Biochemist: The target is bacterial 2-amino-4-hydroxy-6-hydroxymethyldihydropteridine pyrophosphokinase, an enzyme of folate biosynthesis.

Its sequence is: MPRVYVAIGGNIGEVKDNLARAVMAVDSLYSTKVTGVSHLYETAPVGGPAGQPVFLNGAIEVETGLSPRELLTALLEIERSLGRVREVVDGPRTVDLDVILWDGEIVEEADLVIPHPRMHKRGFVLVPLEELAGDSIHPILKKSISAILADLDDPGGVERHKGSFSPISELEKGKM

The starting design is a 75-residue minibinder: SEEQEKVYKLFFKIKKKMREFRRKKRELKGKETEEEKRKRKEELAEIRLQFFELEDLAEENGVNPEKFDDVFKRQ

Modelled complex:
Amino acid sequence: MPRVYVAIGGNIGEVKDNLARAVMAVDSLYSTKVTGVSHLYETAPVGGPAGQPVFLNGAIEVETGLSPRELLTALLEIERSLGRVREVVDGPRTVDLDVILWDGEIVEEADLVIPHPRMHKRGFVLVPLEELAGDSIHPILKKSISAILADLDDPGGVERHKGSFSPISELEKGKM
Amino acid sequence: SEEQEKVYKLFFKIKKKMREFRRKKRELKGKETEEEKRKRKEELAEIRLQFFELEDLAEENGVNPEKFDDVFKRQ
């Protein structure tokens, strides 16, 4: 089974709970298992008004028997389900789920581009991804994720969010 | 500006390469050996690398590189 990496993030509502719900939903998909979860990281909103909520970003490692199109469709449904409850028109999303890497595959289809076209410029993607896939090779740049991150001029003020991120533990706390 | 126009002209050249690549891929779907598939993957990687380099050039010349994302979003 291929190793798949998905970026996760959000900045509205109960962000940690929403990310935990998203990860567990991915783990429940047909022929799919979450095999790794990064720490969460705080990033400042770029160009936004003062006082905007910080983003929480992370990455997950996934094993799946789904095709890239099937996984993307499932991820969009998970986003819609969680965003429908807390979505603000034209506002920030409750949860973003983006396919970043699919082993060494290069995919170019309608609305489905792997590796993600901008991952190599985004500290909020690369920093959590390095925890899970630092030695993985970007199939276009021919460089490891760690090397790409090391060469990044401006990683964007990415700071570790306190504590570990355990989706099961988060959902148990939120019910109390 | 003349530099910005050169950035856009280069973008349209690379976009044309991507369209031609997609057409060839559709015509050969299901007809390629594993070695031919690998060569197509490398061809795609080269086109994608050219887009990365173009986006860096665009930023250097005040052109928003996100305007080039439409090549990847065939809505």

Where does it sit?

Structural biologist: On a patch where the target's hydrophobic I106, V113, P117, I140 and L141 lie alongside its charged E108, R118 and K121. Every residue we discuss numbered above 75 is the target's, and the rest are the binder's. All structures and outcomes here are computed predictions, with nothing measured in a lab. Each mutant is built on and compared with the best design so far, the reference.

Biochemist: Is the E2K+F52Y mutant worse at binding than the starting design?

Structural biologist: No, it's predicted to be better, and becomes the reference. On helix 2, Y52 nestles against H120, H138, I140 and L141, as F52 does. A ring with a polar hydroxyl may suit that mixture of histidines and aliphatic groups. Position 2 makes no lasting contact either way, though the mutations aren't tested separately.

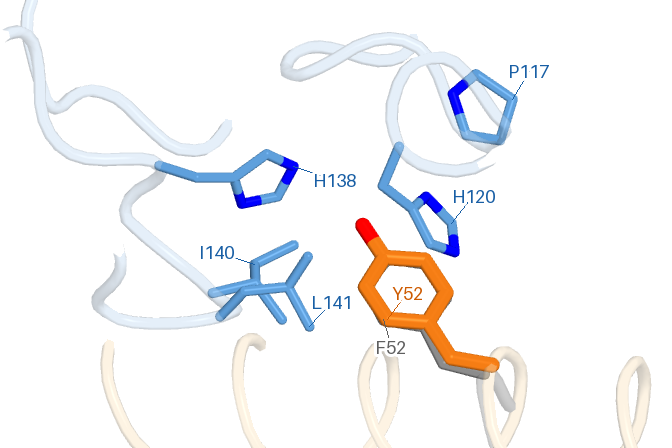
F52Y near target P117, H120, H138, I140 and L141, with the old side chain gray, the new one orange and target residues blue. Dashes in these pictures mark polar contacts in a single prediction; a bond that most other predictions lack is treated as absent in the text.

Biochemist: Does L49F+E59K make the binder stick better?

Structural biologist: No, predicted binding is far worse, and the model can't place the binder reliably. In the reference, L49 rests on I140 and E59 forms a salt bridge with K121. Phenylalanine might crowd the former contact, and lysine might repel K121. Neither is kept.

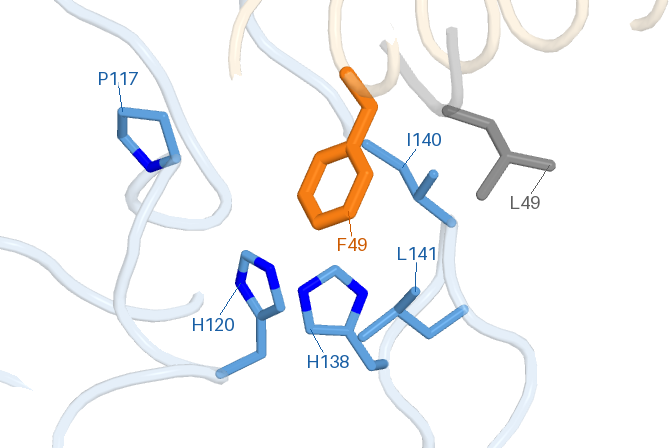
L49F with target P117, H120, H138, I140 and L141.

Biochemist: Should R48M go into affinity maturation?

Structural biologist: Yes, it boosts predicted binding and joins the reference. R48, on helix 2, pairs with E108, hydrogen-bonds to the P115 backbone and leans on I140. Methionine keeps only the I140 contact. My inference is that a flexible nonpolar chain fits here without the cost of stripping water from a charge.

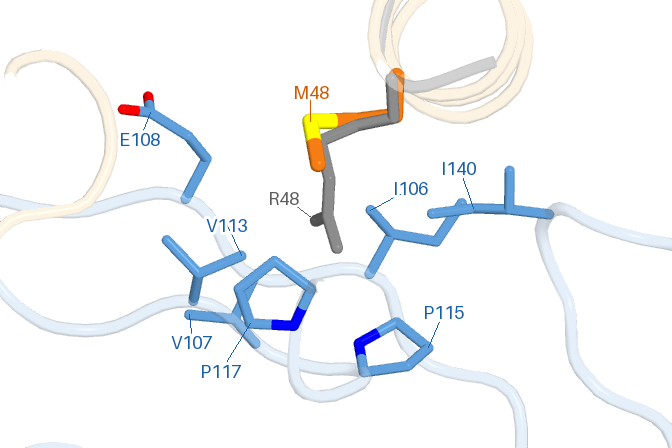
R48M among target I106, E108, V113, P115, P117 and I140.

Biochemist: Does L44N+P65W compromise binding?

Structural biologist: Yes, severely in the prediction, so the reference stands. L44 on helix 2 lies against I106 and E108, while P65 on helix 3 just grazes R118. The mutant has no trustworthy bound arrangement, so I can only suggest that asparagine sacrifices hydrophobic packing or that tryptophan is too bulky.

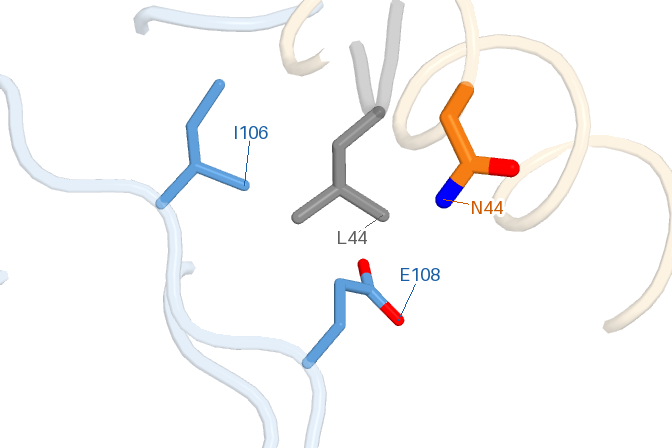
L44N beside target I106 and E108.

Biochemist: True or false: E42I+D56E+E66M+F72N would favor binding.

Structural biologist: False; it's predicted to disfavor binding and is dropped. F72 on helix 3 packs against V113, whereas N72 hydrogen-bonds with the V113 backbone and, through its own backbone, H116. E56 loses the salt bridge to K121. Position 42 stays out of contact, and 66 still only brushes R118. The binder shifts, and R74 pairs with E79. Losing the aromatic ring may matter, but it isn't isolated.

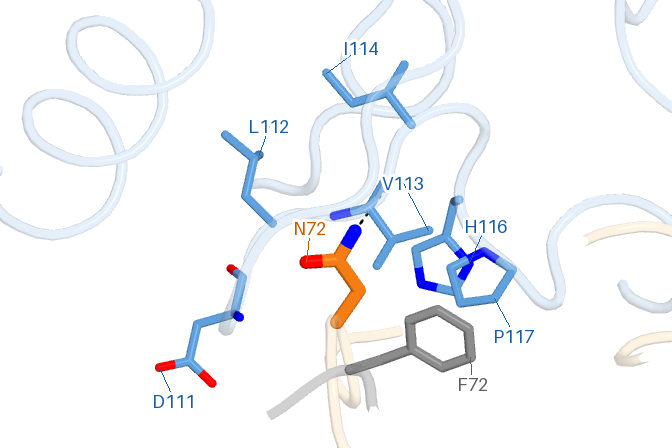
F72N near target D111, V113, H116 and P117, with the old binder laid onto the new pose.

Biochemist: Is D56N+Q75N worse at binding than the reference?

Structural biologist: No, they're predicted to be comparable, and the reference stays. N56 replaces the K121 salt bridge with a hydrogen bond, so a neutral polar partner may suffice. The terminal residue loses contact with D111, while E55 gains packing against R118.

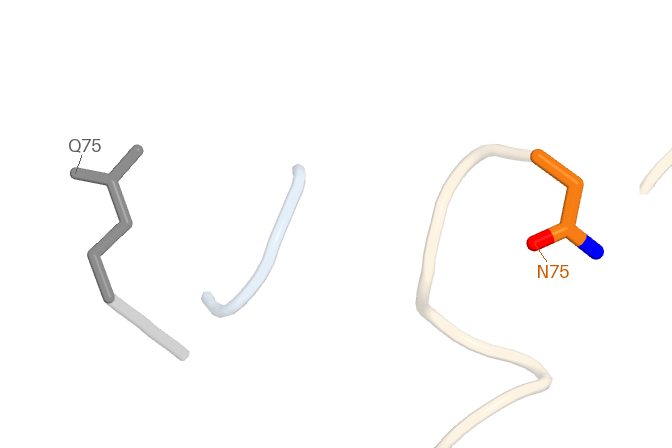
Q75N, with the old binder overlaid on the new pose and no target residue close enough to draw.

Biochemist: Does E42D+E55W tighten the binder's grip?

Structural biologist: No, modelled binding stays roughly where it is, so neither carries forward. Position 42 remains uninvolved. On helix 2, W55 trades the R118 salt bridge for packing against P117, and E59 loses its bridge to K121. The new nonpolar contact may offset those losses.

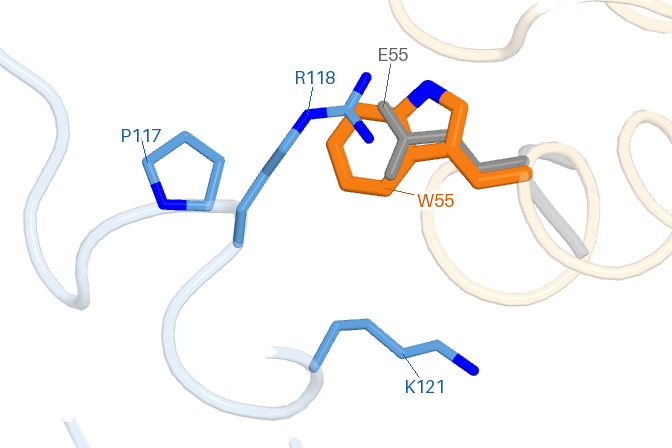
E55W with target P117, R118 and K121.

Biochemist: Does R22Y belong in the maturation round?

Structural biologist: No, it undermines predicted binding. R22 on helix 1 forms a salt bridge with E108. Tyrosine touches that glutamate and hydrogen-bonds to its side chain and backbone, but offers no positive charge. F72 and R74 also pick up E108, while M18 lets go of it and K41 leaves I106. The new contacts apparently don't repay what is lost.

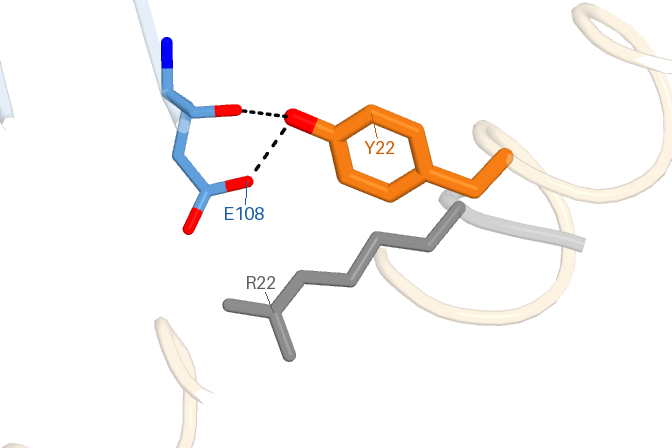
R22Y beside target E108.

Biochemist: Does R74L compromise binding?

Structural biologist: No, it's computed to match the reference, which stays. In the tail, R74 has a salt bridge to D98 and a backbone hydrogen bond to D111; leucine instead settles against P117 and R118. Elsewhere, K25 pairs with E108 and E55 packs against R118. It looks like an even exchange.

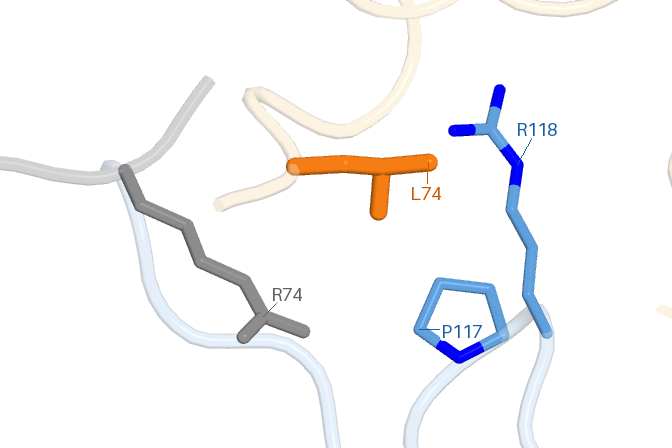
R74L near target P117 and R118, with the old binder superimposed on the new pose.

Biochemist: True or false: R22K+M48R+E55D+D56S would favor binding.

Structural biologist: False; predicted binding is essentially unaffected, and none is adopted. K22 touches E108 without the salt bridge, while R48 regains its links to E108 and the P115 backbone and still meets I140. D55 keeps the R118 bridge, and S56 swaps the K121 bridge for a hydrogen bond. Arginine alone is worse than methionine at 48, so the other mutations or the accompanying shift in pose may compensate.

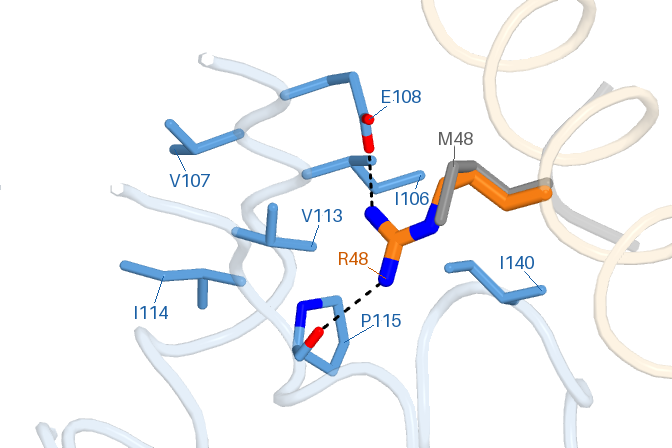
M48R among target I106, E108, V113, P115 and I140.

Biochemist: Is A45F+E59N a weaker binder than the reference?

Structural biologist: Yes, it's predicted to be weaker and is set aside. A45 on helix 2 only skims I106, P139 and I140. Phenylalanine presses on I106, I140 and K142, but K41 loses hold of G104 and I106, and N59 gives up the K121 bridge. New contacts from K25 to E108, and from E55 and P65 to R118, don't rescue it. Either added bulk or lost charge could be responsible.

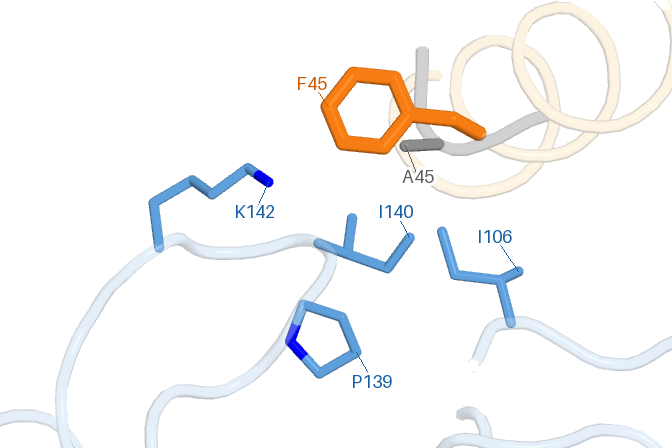
A45F with target I106, P139, I140 and K142.

Biochemist: Does E42A+L44I help the binder stick?

Structural biologist: No, expected binding is about level, so the reference is unchanged. Isoleucine covers I106 and E108 as leucine does, consistent with a conservative hydrophobic swap. Position 42 still has no stable partner, and K25 gains a bridge to E108.

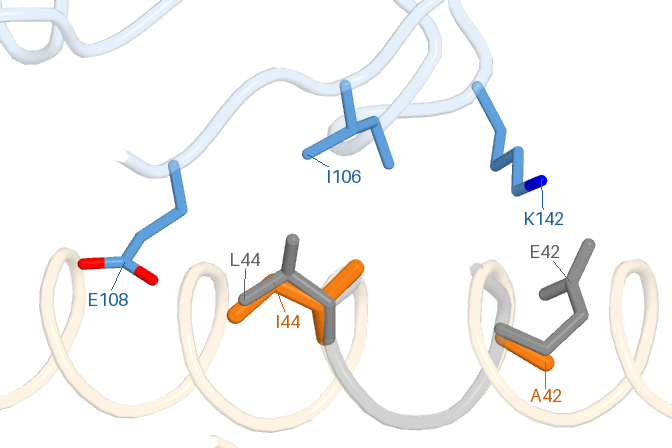
L44I and E42A with target I106, E108 and K142.

Biochemist: Should K41T+D69Q go into affinity maturation?

Structural biologist: No, the prediction is that it weakens binding. On helix 2, T41 keeps the I106 contact but loses lysine's hydrogen bond to the G104 backbone. On helix 3, Q69 merely rests against R118, where aspartate makes a salt bridge. Either loss could contribute.

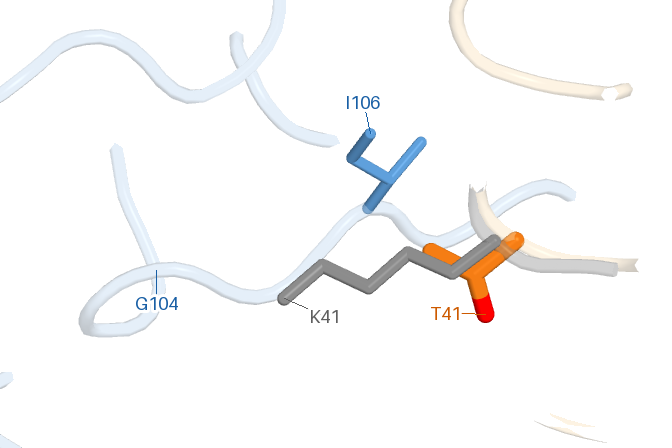
K41T beside target G104 and I106.

Biochemist: Does M48E+R74F compromise binding?

Structural biologist: Yes, modelled binding suffers, and neither is retained. E48 still reaches I140 but puts a negative charge near E108, and L44 loses its E108 contact. F74 exchanges the D98 and D111 interactions for packing against V113 and P117. Since 74 tolerates leucine, I suspect repulsion at 48, though this pair can't prove it.

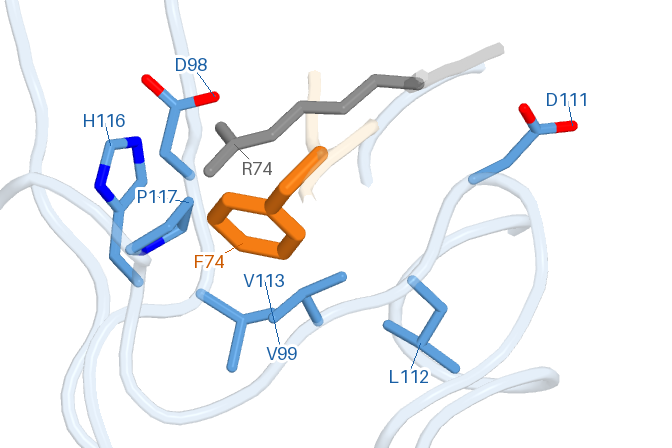
R74F with target D98, D111, V113 and P117.

Biochemist: True or false: D69Y would favor binding.

Structural biologist: False; it's predicted to make little difference, so D69 stays. Tyrosine lies against P117 and R118, while E66 takes over as a salt-bridge partner for R118. The bridge from 69 thus seems replaceable, at least when other contacts fill in.

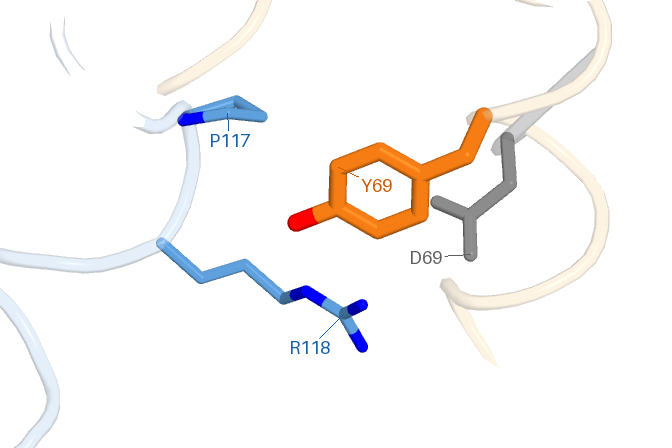
D69Y beside target P117 and R118.

Biochemist: Is L44F+E55L worse at binding than the reference?

Structural biologist: No, it's predicted to be better and becomes the reference. F44 keeps I106 and E108 and extends to V113. L55 gives up the R118 salt bridge to lie along R118 and K121, whose long side chains offer nonpolar surface. On helix 1, F21 now touches E108 and K25 pairs with it. K41 leaves G104 and I106 for a bridge to E105, and Y52 loses a contact with P117. Broader hydrophobic coverage is a plausible explanation, but neither mutation can take sole credit.

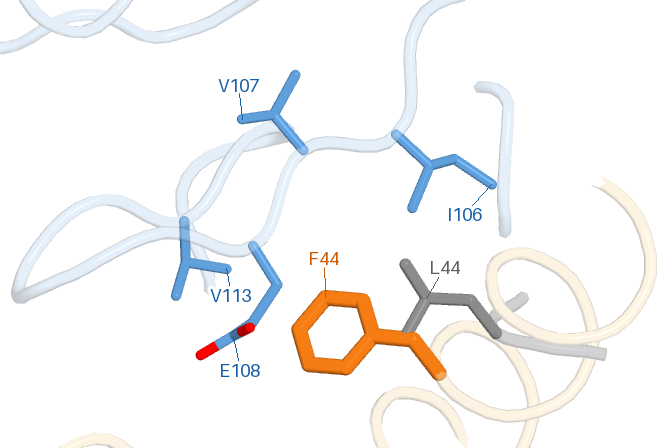
L44F among target I106, V107, E108 and V113.

Biochemist: Does P65S+E66A+V71I+K73Y make the binder stick better?

Structural biologist: Yes, it improves predicted binding, and all these helix 3 mutations enter the reference. S65 retains the backbone hydrogen bond to R118 and adds one through its side chain. Y73 packs against D111 and V113, where lysine scarcely reaches D111. Position 66 still grazes R118, 71 stays off the interface, and R22 gains packing against E108. The contacts point toward 65 and 73 without isolating either.

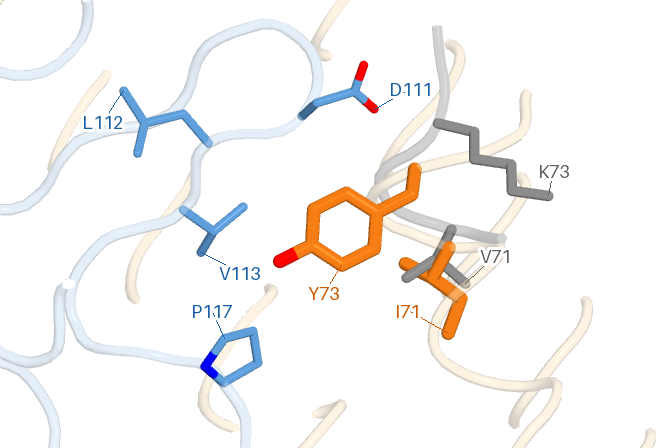
K73Y and V71I with target D111, L112, V113 and P117.

Biochemist: Should F44L+A45S+F51L+Y73F go into affinity maturation?

Structural biologist: No, predicted binding drops sharply. L44 no longer reaches V113, L51 loses phenylalanine's contact with P117, and F73 keeps V113 but not D111. S45, like alanine, only skims the target. The binder shifts, and F21 and K25 disengage from E108, although K41 regains G104 and Y52 regains P117. Trimming several aromatic side chains together probably loosens the fit.

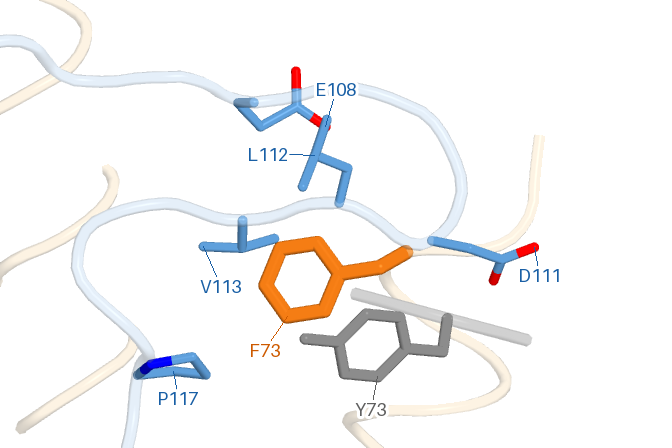
Y73F with target E108, D111, L112, V113 and P117.

Biochemist: Which design comes out best overall?

Structural biologist: The one carrying E2K+L44F+R48M+F52Y+E55L+P65S+E66A+V71I+K73Y. It's predicted to bind far better than the start, with a confidently modelled interface.

Its sequence is: SKEQEKVYKLFFKIKKKMREFRRKKRELKGKETEEEKRKRKEEFAEIMLQFYELLDLAEENGVNSAKFDDIFYRQ

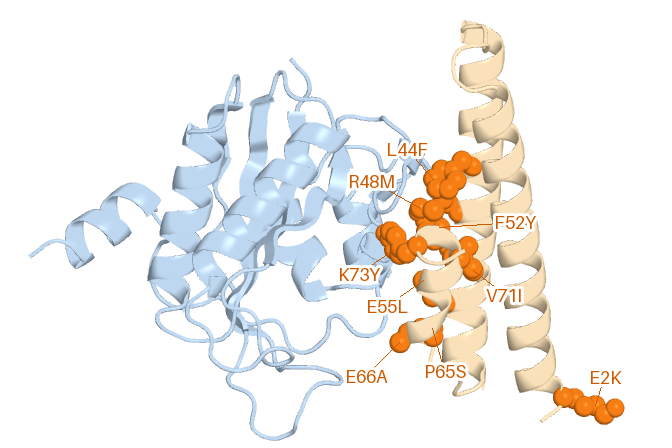
The whole final complex, with the target pale blue, the binder pale orange and side chains that differ from the start as orange spheres.

Biochemist: So what does this target want from a binder?

Structural biologist: The predictions favor a hydrophobic, aromatic-rich center. On helix 2, that means F44 against I106 and V113, M48 across V113, P117 and I140, L49 on I140, F51 on P117, Y52 among H120, H138, I140 and L141, and L55 along R118. Helix 3 adds F72 and Y73 over V113. Of the adopted mutations, only R48M is tested alone.

Around that center, they favor complementary polar groups: positive R22 and K25 for E108, K41 for E105, S65 and D69 for R118, and acidic D56 and E59 for K121. Positions 55, 56, 69 and 74 can give up their salt bridges in some settings at no predicted cost.

They disfavor tyrosine at 22 and, on the evidence of combined mutations, an acid at 48, asparagine at 44 or 72, a shorter chain at 41, extra bulk at 45 or 49, removing or reversing the charge at 59, and trimming the aromatics at 44, 51 and 73 together.